# Two helices on a charged, tyrosine-rich HD domain surface

How does a small protein hold a surface that is acidic on one side, basic on the other, and studded with aromatic rings? Each charge needs an opposite partner, and each ring needs something flat or greasy to rest against. The target here is an HD domain-containing protein from Neolewinella, and the binder is a 93-residue minibinder that meets it with two helices.

Every structure and every binding outcome below is computed, not measured, so read each effect as a model's prediction.

Target: MTFNPDLVQKAWLLAATYHEGQRYYTAVEGESLPYLTHLGAVLNEAQNALHYDRSLNPKLMLLCAILHDSLEDTAMTVETLKTTVGNKVLAGVQALTKDESLPTKREQMEDSINRILEQPREIAAVKLCDRICNISSAPPSYWTKEKKDAYREEARYILERLGPSCGYLRKRLAEKIEKY

Starting design: RKGRKVTTKPYLTEAQADAAEDKLEKLAEEAAEASGSGGSKKKFEVVRKLGSELQKFVRQLKKGAPVTEAELAAFKKKVEEYAAFVDELVAEQ

A model of the two together, with the target as the first chain:
Amino acid sequence: MTFNPDLVQKAWLLAATYHEGQRYYTAVEGESLPYLTHLGAVLNEAQNALHYDRSLNPKLMLLCAILHDSLEDTAMTVETLKTTVGNKVLAGVQALTKDESLPTKREQMEDSINRILEQPREIAAVKLCDRICNISSAPPSYWTKEKKDAYREEARYILERLGPSCGYLRKRLAEKIEKY
Amino acid sequence: RKGRKVTTKPYLTEAQADAAEDKLEKLAEEAAEASGSGGSKKKFEVVRKLGSELQKFVRQLKKGAPVTEAELAAFKKKVEEYAAFVDELVAEQ
């Protein structure tokens, strides 16, 4: 299977434009990096997953990894995303986007996971990549033990529900959870 | 867009924004529980919409969005209003 790397580059530049000014805070209090750093980390995890699981669709995987927060966290519209990367990638990004009309964070996560599971397995794999990146660093120093434990349990839930989508990523997330 | 960007320091630290988010999530859970116990569906929807708007604002703050003093004051006032609405829903159980 071949895909056009220029499309991936276009999606990357679009994400950089729409995420401009956003920060990703590290475990060191007061320290932040451009949000694009997080997207690059997720993209790196996705590329490694494609290497170890050759049946994953590279176009779907990489484009959804790059754009996974675009609808949730930026002014990017459904129309812009659709015209740039097409309906299949749009549907994946929509499944990765929480439904804010639901009243609680738990309901929003459960709903998103259910919708992800209705998509091609690459979408679940993208969610695994994102969580691997987020749990790879120590929790913020100002978090209580209860908050740290809740975050770890949420990661275990994601692993349980989505881990079957990619054995390589399942193992990576399990290792990260163990060390958290 | 190239060129120098003037960055306004947020009035909330990342820890303060995280704590505000936690408070909003707890209030949303309380409202949902009250609604599941037979509370007014119309009142719940008003409360839910306000909670969603506040959560969006906090999420932008956590990503470094600059905020004016006036915007922060309005946010704090709306959080108090939201908490009061949730309290009303709970009391109606």

In the starting model, the binder's helix 1 runs past target residues Tyr25, Tyr142, Lys147 and Lys105. Its acids Asp18 and Asp22 both form salt bridges with Lys147. Helix 2 brings Lys56, Arg59 and Lys63 to the target's Glu100 and Asp73, while Arg48 hydrogen-bonds to the backbone of Glu100 and Ser101. Between the two, Ala32 and Phe44 rest on the target's Pro103.

Each mutant is compared with the current lead, the best design so far.

## Asp18Leu and Lys63Leu

This mutant puts leucine at one position on each helix, and it is predicted to bind much worse; the starting design remains the current lead. Asp18 touches Tyr142, hydrogen-bonds to Trp143 and pairs with Lys147. Lys63 lies over Gln22 and Tyr35 and pairs with Asp73. The mutant's pose is too uncertain to show new contacts. Leucine has no charge, so losing both salt bridges is a likely reason.

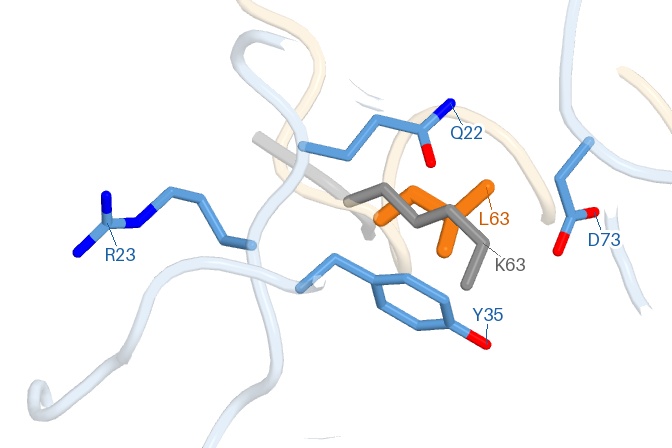
Close-up of Lys63Leu near target residues Gln22, Arg23, Tyr35 and Asp73, with the old side chain gray, the new one orange and the target blue. Each close-up shows one of several predicted models, with close polar atoms joined by dashes; some don't hold up in repeat predictions, and the text doesn't count them.

## Asp18Gln, Ala28Gln and Lys56Arg

With these three changes, all on residues facing the target, predicted binding is far weaker, and the lead stays as it is. Asp18 holds Lys147, Ala28 only grazes Pro103 and Thr104, and Lys56 pairs with Glu100. No reliable pose shows what replaces them. Arginine keeps the positive charge at 56, whereas glutamine cannot keep the negative charge at 18, which makes Asp18Gln the likelier problem, though the trial does not isolate it.

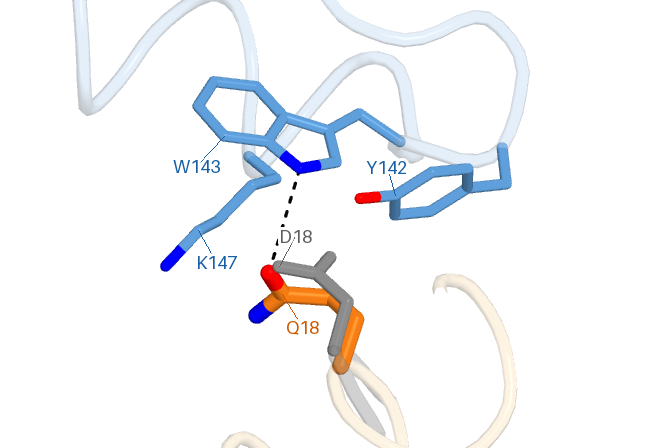
Close-up of Asp18Gln with target residues Tyr142, Trp143 and Lys147.

## Thr8Lys, Glu14Tyr and Glu29Ser

Made together, these changes are predicted to be beneficial, and the mutant becomes the current lead. Glu14, on helix 1, sits against Tyr25 and Tyr142 and hydrogen-bonds to the backbone of Gly30. Tyr14 gives up that bond but stays on both tyrosines, where an aromatic ring plausibly suits its neighbors better than a charged group does. Ser29 touches Thr104 more lightly than Glu29 did, residue 8 has no steady contact either way, and the unchanged Glu25 gains a hydrogen bond to the backbone of Lys105. The gain belongs to the set, not to any one change.

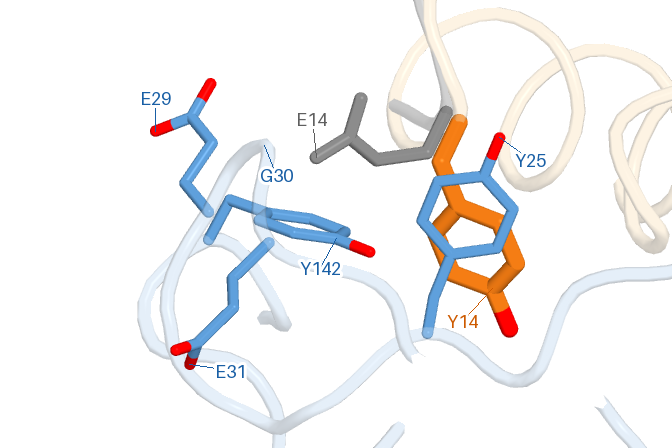
Close-up of Glu14Tyr with target residues Tyr25, Glu29, Gly30, Glu31 and Tyr142.

## Asp22Gln, Glu25Leu and Lys63Arg

The predicted effect of this trio is strongly negative, so the lead is unchanged. Asp22 pairs with Lys147. Glu25 lies along Thr104 and Lys105, and Lys63 reaches Gln22, Tyr35 and Asp73. The new side chains cannot be placed with confidence. Arginine preserves the charge at 63, but the other two changes remove negative charges next to target lysines, which probably hurts.

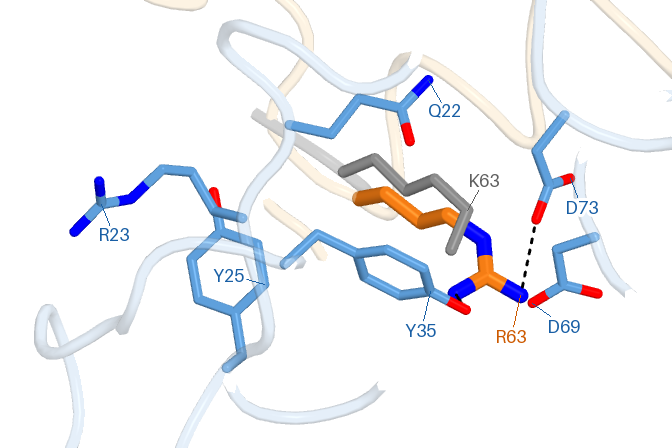
Close-up of Lys63Arg with target residues Gln22, Arg23, Tyr25, Tyr35, Asp69 and Asp73.

## Tyr14Asn and Asp22Asn

Two asparagines on helix 1 are computed to be highly unfavorable, and this mutant is not carried forward. Tyr14 rests on Tyr25 and Tyr142; Asp22 pairs with Lys147. The model settles on no dependable pose for the pair. Asparagine has neither the ring of tyrosine nor the charge of aspartate, so each change could plausibly contribute.

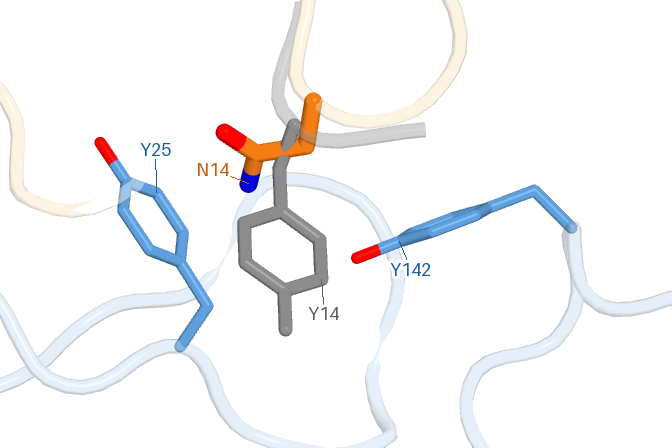
Close-up of Tyr14Asn with target residues Tyr25 and Tyr142.

## Ser29Glu, Arg59Ile and Gly64Asp

This mutant is predicted to bind far worse than the current lead, which stays in place. Ser29 makes only slight contact with Thr104, and Gly64, in the loop after helix 2, is similarly close to Arg23 and Tyr25. Arg59 does more, forming salt bridges with Asp73 and Glu100. The mutant's own contacts are unclear, but isoleucine cannot pair with those two acids, and that is the most evident loss.

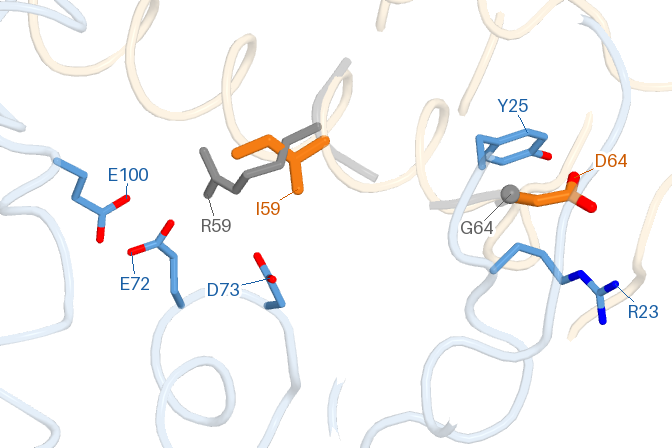
Close-up of Arg59Ile and Gly64Asp with target residues Arg23, Tyr25, Glu72, Asp73 and Glu100.

## Arg59Lys and Lys63Ser

Changing these two helix 2 residues together is predicted to be strongly deleterious, and the lead holds. Here the new contacts can be read. Lys59 still pairs with Asp73 and Glu100 and adds Glu72. Ser63 keeps Gln22 and the backbone hydrogen bond with Arg23, but loses Tyr35 and the salt bridge with Asp73. Serine is short and uncharged, so position 63 looks like the weaker spot, although the two changes are not tested apart.

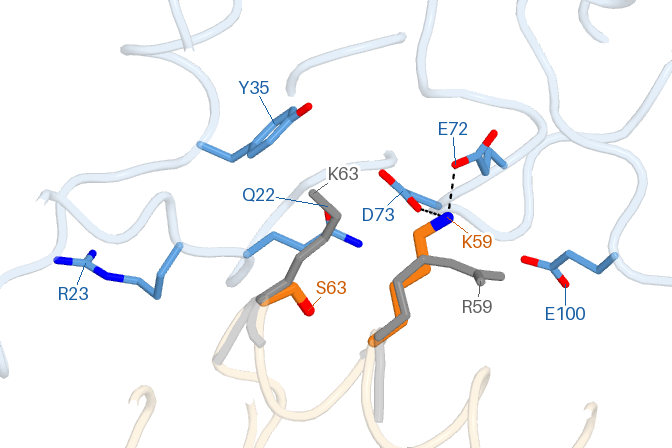
Close-up of Lys63Ser and Arg59Lys with target residues Gln22, Arg23, Tyr35, Glu72, Asp73 and Glu100.

## Tyr14Asp, Arg59Val and Gln60Glu

For this combination, predicted binding is much weaker, and the current lead is kept. Tyr14 sits on two target tyrosines, Arg59 bridges Asp73 and Glu100, and Gln60 lightly meets Gln22 and Asp73. No trustworthy pose emerges for the mutant. The changes on helix 2 remove a positive charge and add a negative one beside target acids, so repulsion is a reasonable suspect.

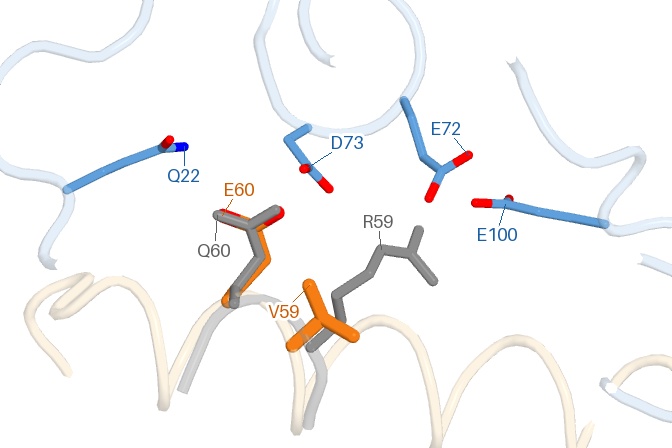
Close-up of Arg59Val and Gln60Glu, with the variant laid onto the earlier design's pose and target residues Gln22, Glu72, Asp73 and Glu100 shown.

## Asp18Tyr, Ser29His and Lys63Gln

The trio is computed to be very unfavorable, leaving the lead where it was. Asp18 hydrogen-bonds to Trp143 and pairs with Lys147, Ser29 has only a glancing contact with Thr104, and Lys63 pairs with Asp73. The mutant's contacts cannot be determined. Tyrosine and glutamine are both uncharged, so a salt bridge is probably lost on each helix.

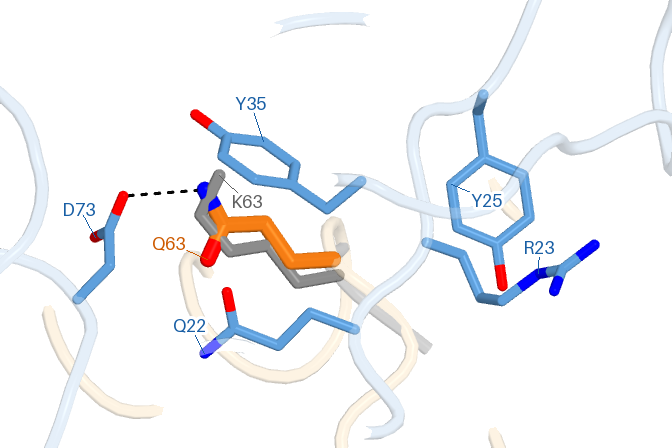
Close-up of Lys63Gln with target residues Gln22, Arg23, Tyr25, Tyr35 and Asp73.

## Arg1His, Tyr14Trp and Ala15Tyr

Enlarging two neighbors on helix 1, along with a change at the chain's start, has a strongly negative predicted effect; the lead does not change. Yet the contacts look healthy: Trp14 keeps Tyr25 and Tyr142 and adds Pro140, Tyr15 still meets Tyr142 as Ala15 did, and residue 1 touches nothing steadily before or after. These contacts do not explain the drop. Crowding by two bulky rings is possible, but unproven.

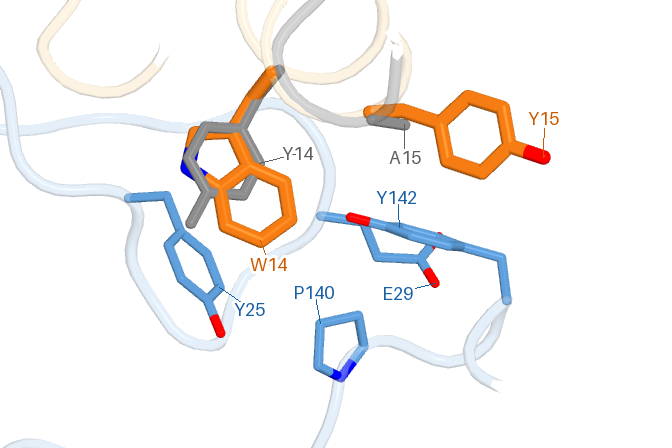
Close-up of Tyr14Trp and Ala15Tyr with target residues Tyr25, Glu29, Pro140 and Tyr142.

## Glu21Met, Asp22His and Lys56Tyr

This mutant is predicted to bind much worse, so the current lead carries on. Glu21 skims Lys105, Asp22 pairs with Lys147, and Lys56 is lightly in touch with Glu100. The replacements have no well-defined positions. All three changes remove a charge that faces its opposite on the target, and the loss at Asp22, the one with a firm salt bridge here, may matter most.

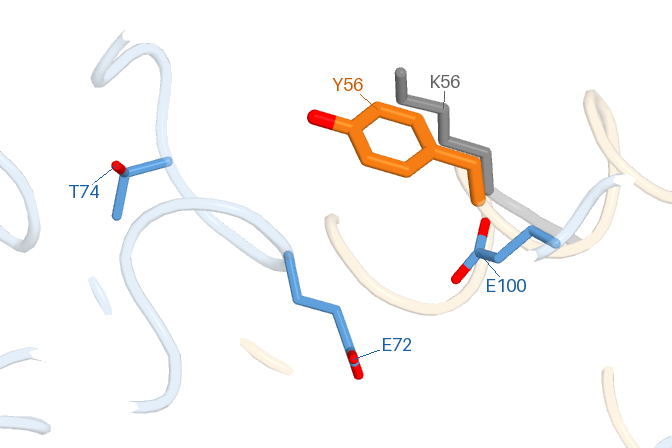
Close-up of Lys56Tyr with target residues Glu72, Thr74 and Glu100.

## Glu25Phe, Arg59Gln and Lys63Arg

Predicted binding is far weaker with these changes, and the lead is retained. Arg63 reproduces every contact of Lys63, including the salt bridge with Asp73. Phe25 stays on Thr104 and Lys105 and reaches Gln108, which also gains a hydrogen bond from the binder's Gln55, but the bond to the Lys105 backbone is gone. Gln59 merely brushes Glu72 and Asp73. Being neutral, it cannot replace arginine's salt bridges, a plausible cause that the trial does not isolate.

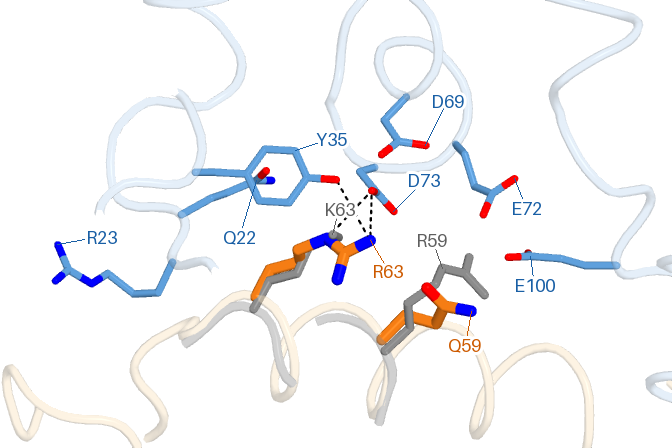
Close-up of Lys63Arg and Arg59Gln with target residues Gln22, Arg23, Tyr35, Asp69, Glu72, Asp73 and Glu100.

## Tyr14Arg and Arg59Leu

Together these changes are predicted to be severely deleterious, and the lead remains. Tyr14 leans on Tyr25 and Tyr142, while Arg59 pairs with Asp73 and Glu100. The mutant's arrangement at the interface stays unresolved. Leucine leaves two target acids without their partner at 59, which likely costs binding; whether Arg14 also does harm cannot be told.

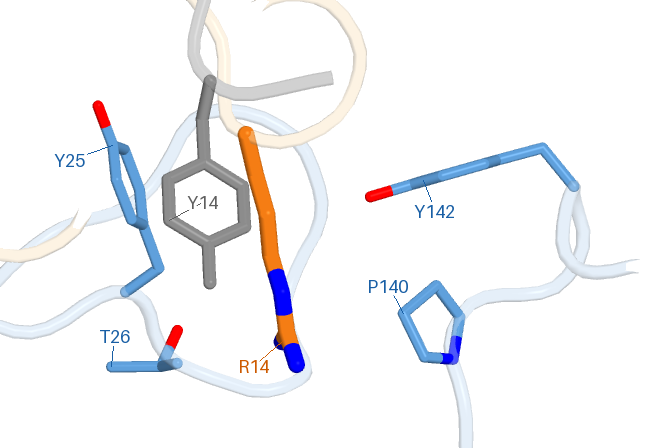
Close-up of Tyr14Arg with target residues Tyr25, Thr26, Pro140 and Tyr142.

## Ala15Val and Gln55His

The predicted effect of this pair is positive, and the mutant becomes the current lead. Val15 rests on Tyr142, as Ala15 did, and its slightly larger nonpolar side chain may cover the ring better. Residue 55 has no steady contact before or after. The visible gain is at Tyr11, an unchanged residue on helix 1 that now meets Tyr25, Glu29 and Gly30. The contacts do not show which change brings this about.

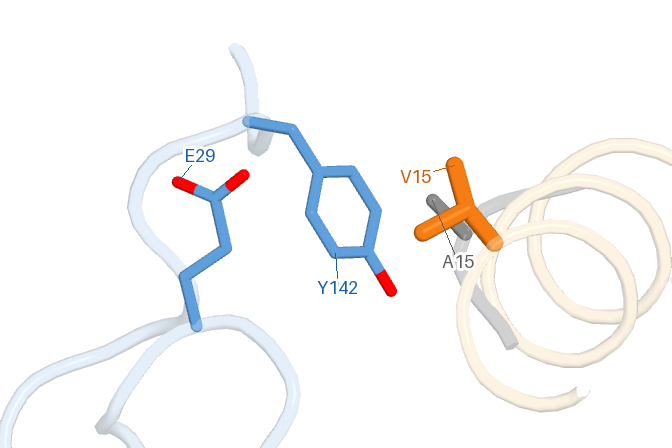
Close-up of Ala15Val with target residues Glu29 and Tyr142.

## Tyr11Lys and Arg59Val

This mutant is computed to be highly unfavorable against the current lead, which is kept. Lys11 loses all of Tyr11's contacts with Tyr25, Glu29 and Gly30. Val59 is just within reach of Asp73, without the salt bridge that Arg59 makes, and Asp18 loses its contact and hydrogen bond with Tyr142. An aromatic contact and a charge pair vanish together, so the blame probably cannot be assigned to one alone.

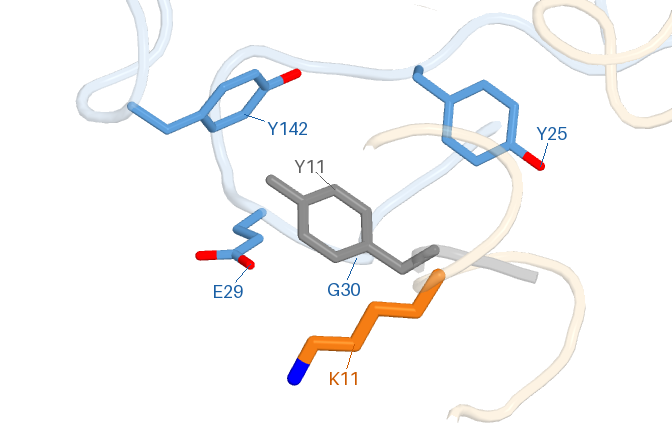
Close-up of Tyr11Lys with target residues Tyr25, Glu29, Gly30 and Tyr142.

## The best design

The overall best is the mutant carrying Thr8Lys, Glu14Tyr, Ala15Val, Glu29Ser and Gln55His. It is predicted to bind far better than the starting design, with a confidently modeled interface.

Final design: RKGRKVTKKPYLTYVQADAAEDKLEKLASEAAEASGSGGSKKKFEVVRKLGSELHKFVRQLKKGAPVTEAELAAFKKKVEEYAAFVDELVAEQ

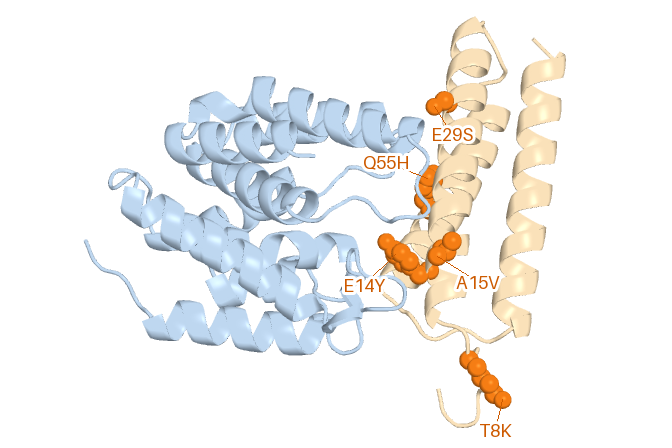
The whole final complex, with the target pale blue, the binder pale orange and the side chains that differ from the start as orange spheres.

## What this target wants from a binder

On helix 1, the predictions favor an aromatic patch followed by acids. Tyr11 and Tyr14 serve the target's Tyr25, and Tyr14 and Val15 its Tyr142. At 14, tyrosine arrives in a winning set, while asparagine, aspartate, arginine and tryptophan all appear in losing ones. At 15, valine fares well and tyrosine poorly, again in company, so modest size looks safer.

Asp18 and Asp22 answer Lys147, and no neutral replacement tried at either is in a successful mutant. Glu25 is best kept for its hydrogen bond to the Lys105 backbone.

Helix 2 needs positive charge. Arg59 and Lys63 face Asp73, and Lys56 faces Glu100. Every mutant that changes any of them does worse, even where lysine replaces arginine or the reverse, but always alongside other changes, so those gentle swaps are not condemned on their own. Arg48, Ala32 and Phe44 are never varied; their contacts with the Glu100 to Pro103 stretch are a reason to keep them.

What the predictions advise against is neutralizing these charged positions, placing acids near Asp73, or judging by contacts alone: the tryptophan and tyrosine pair at 14 and 15 keeps its contacts and still fares badly.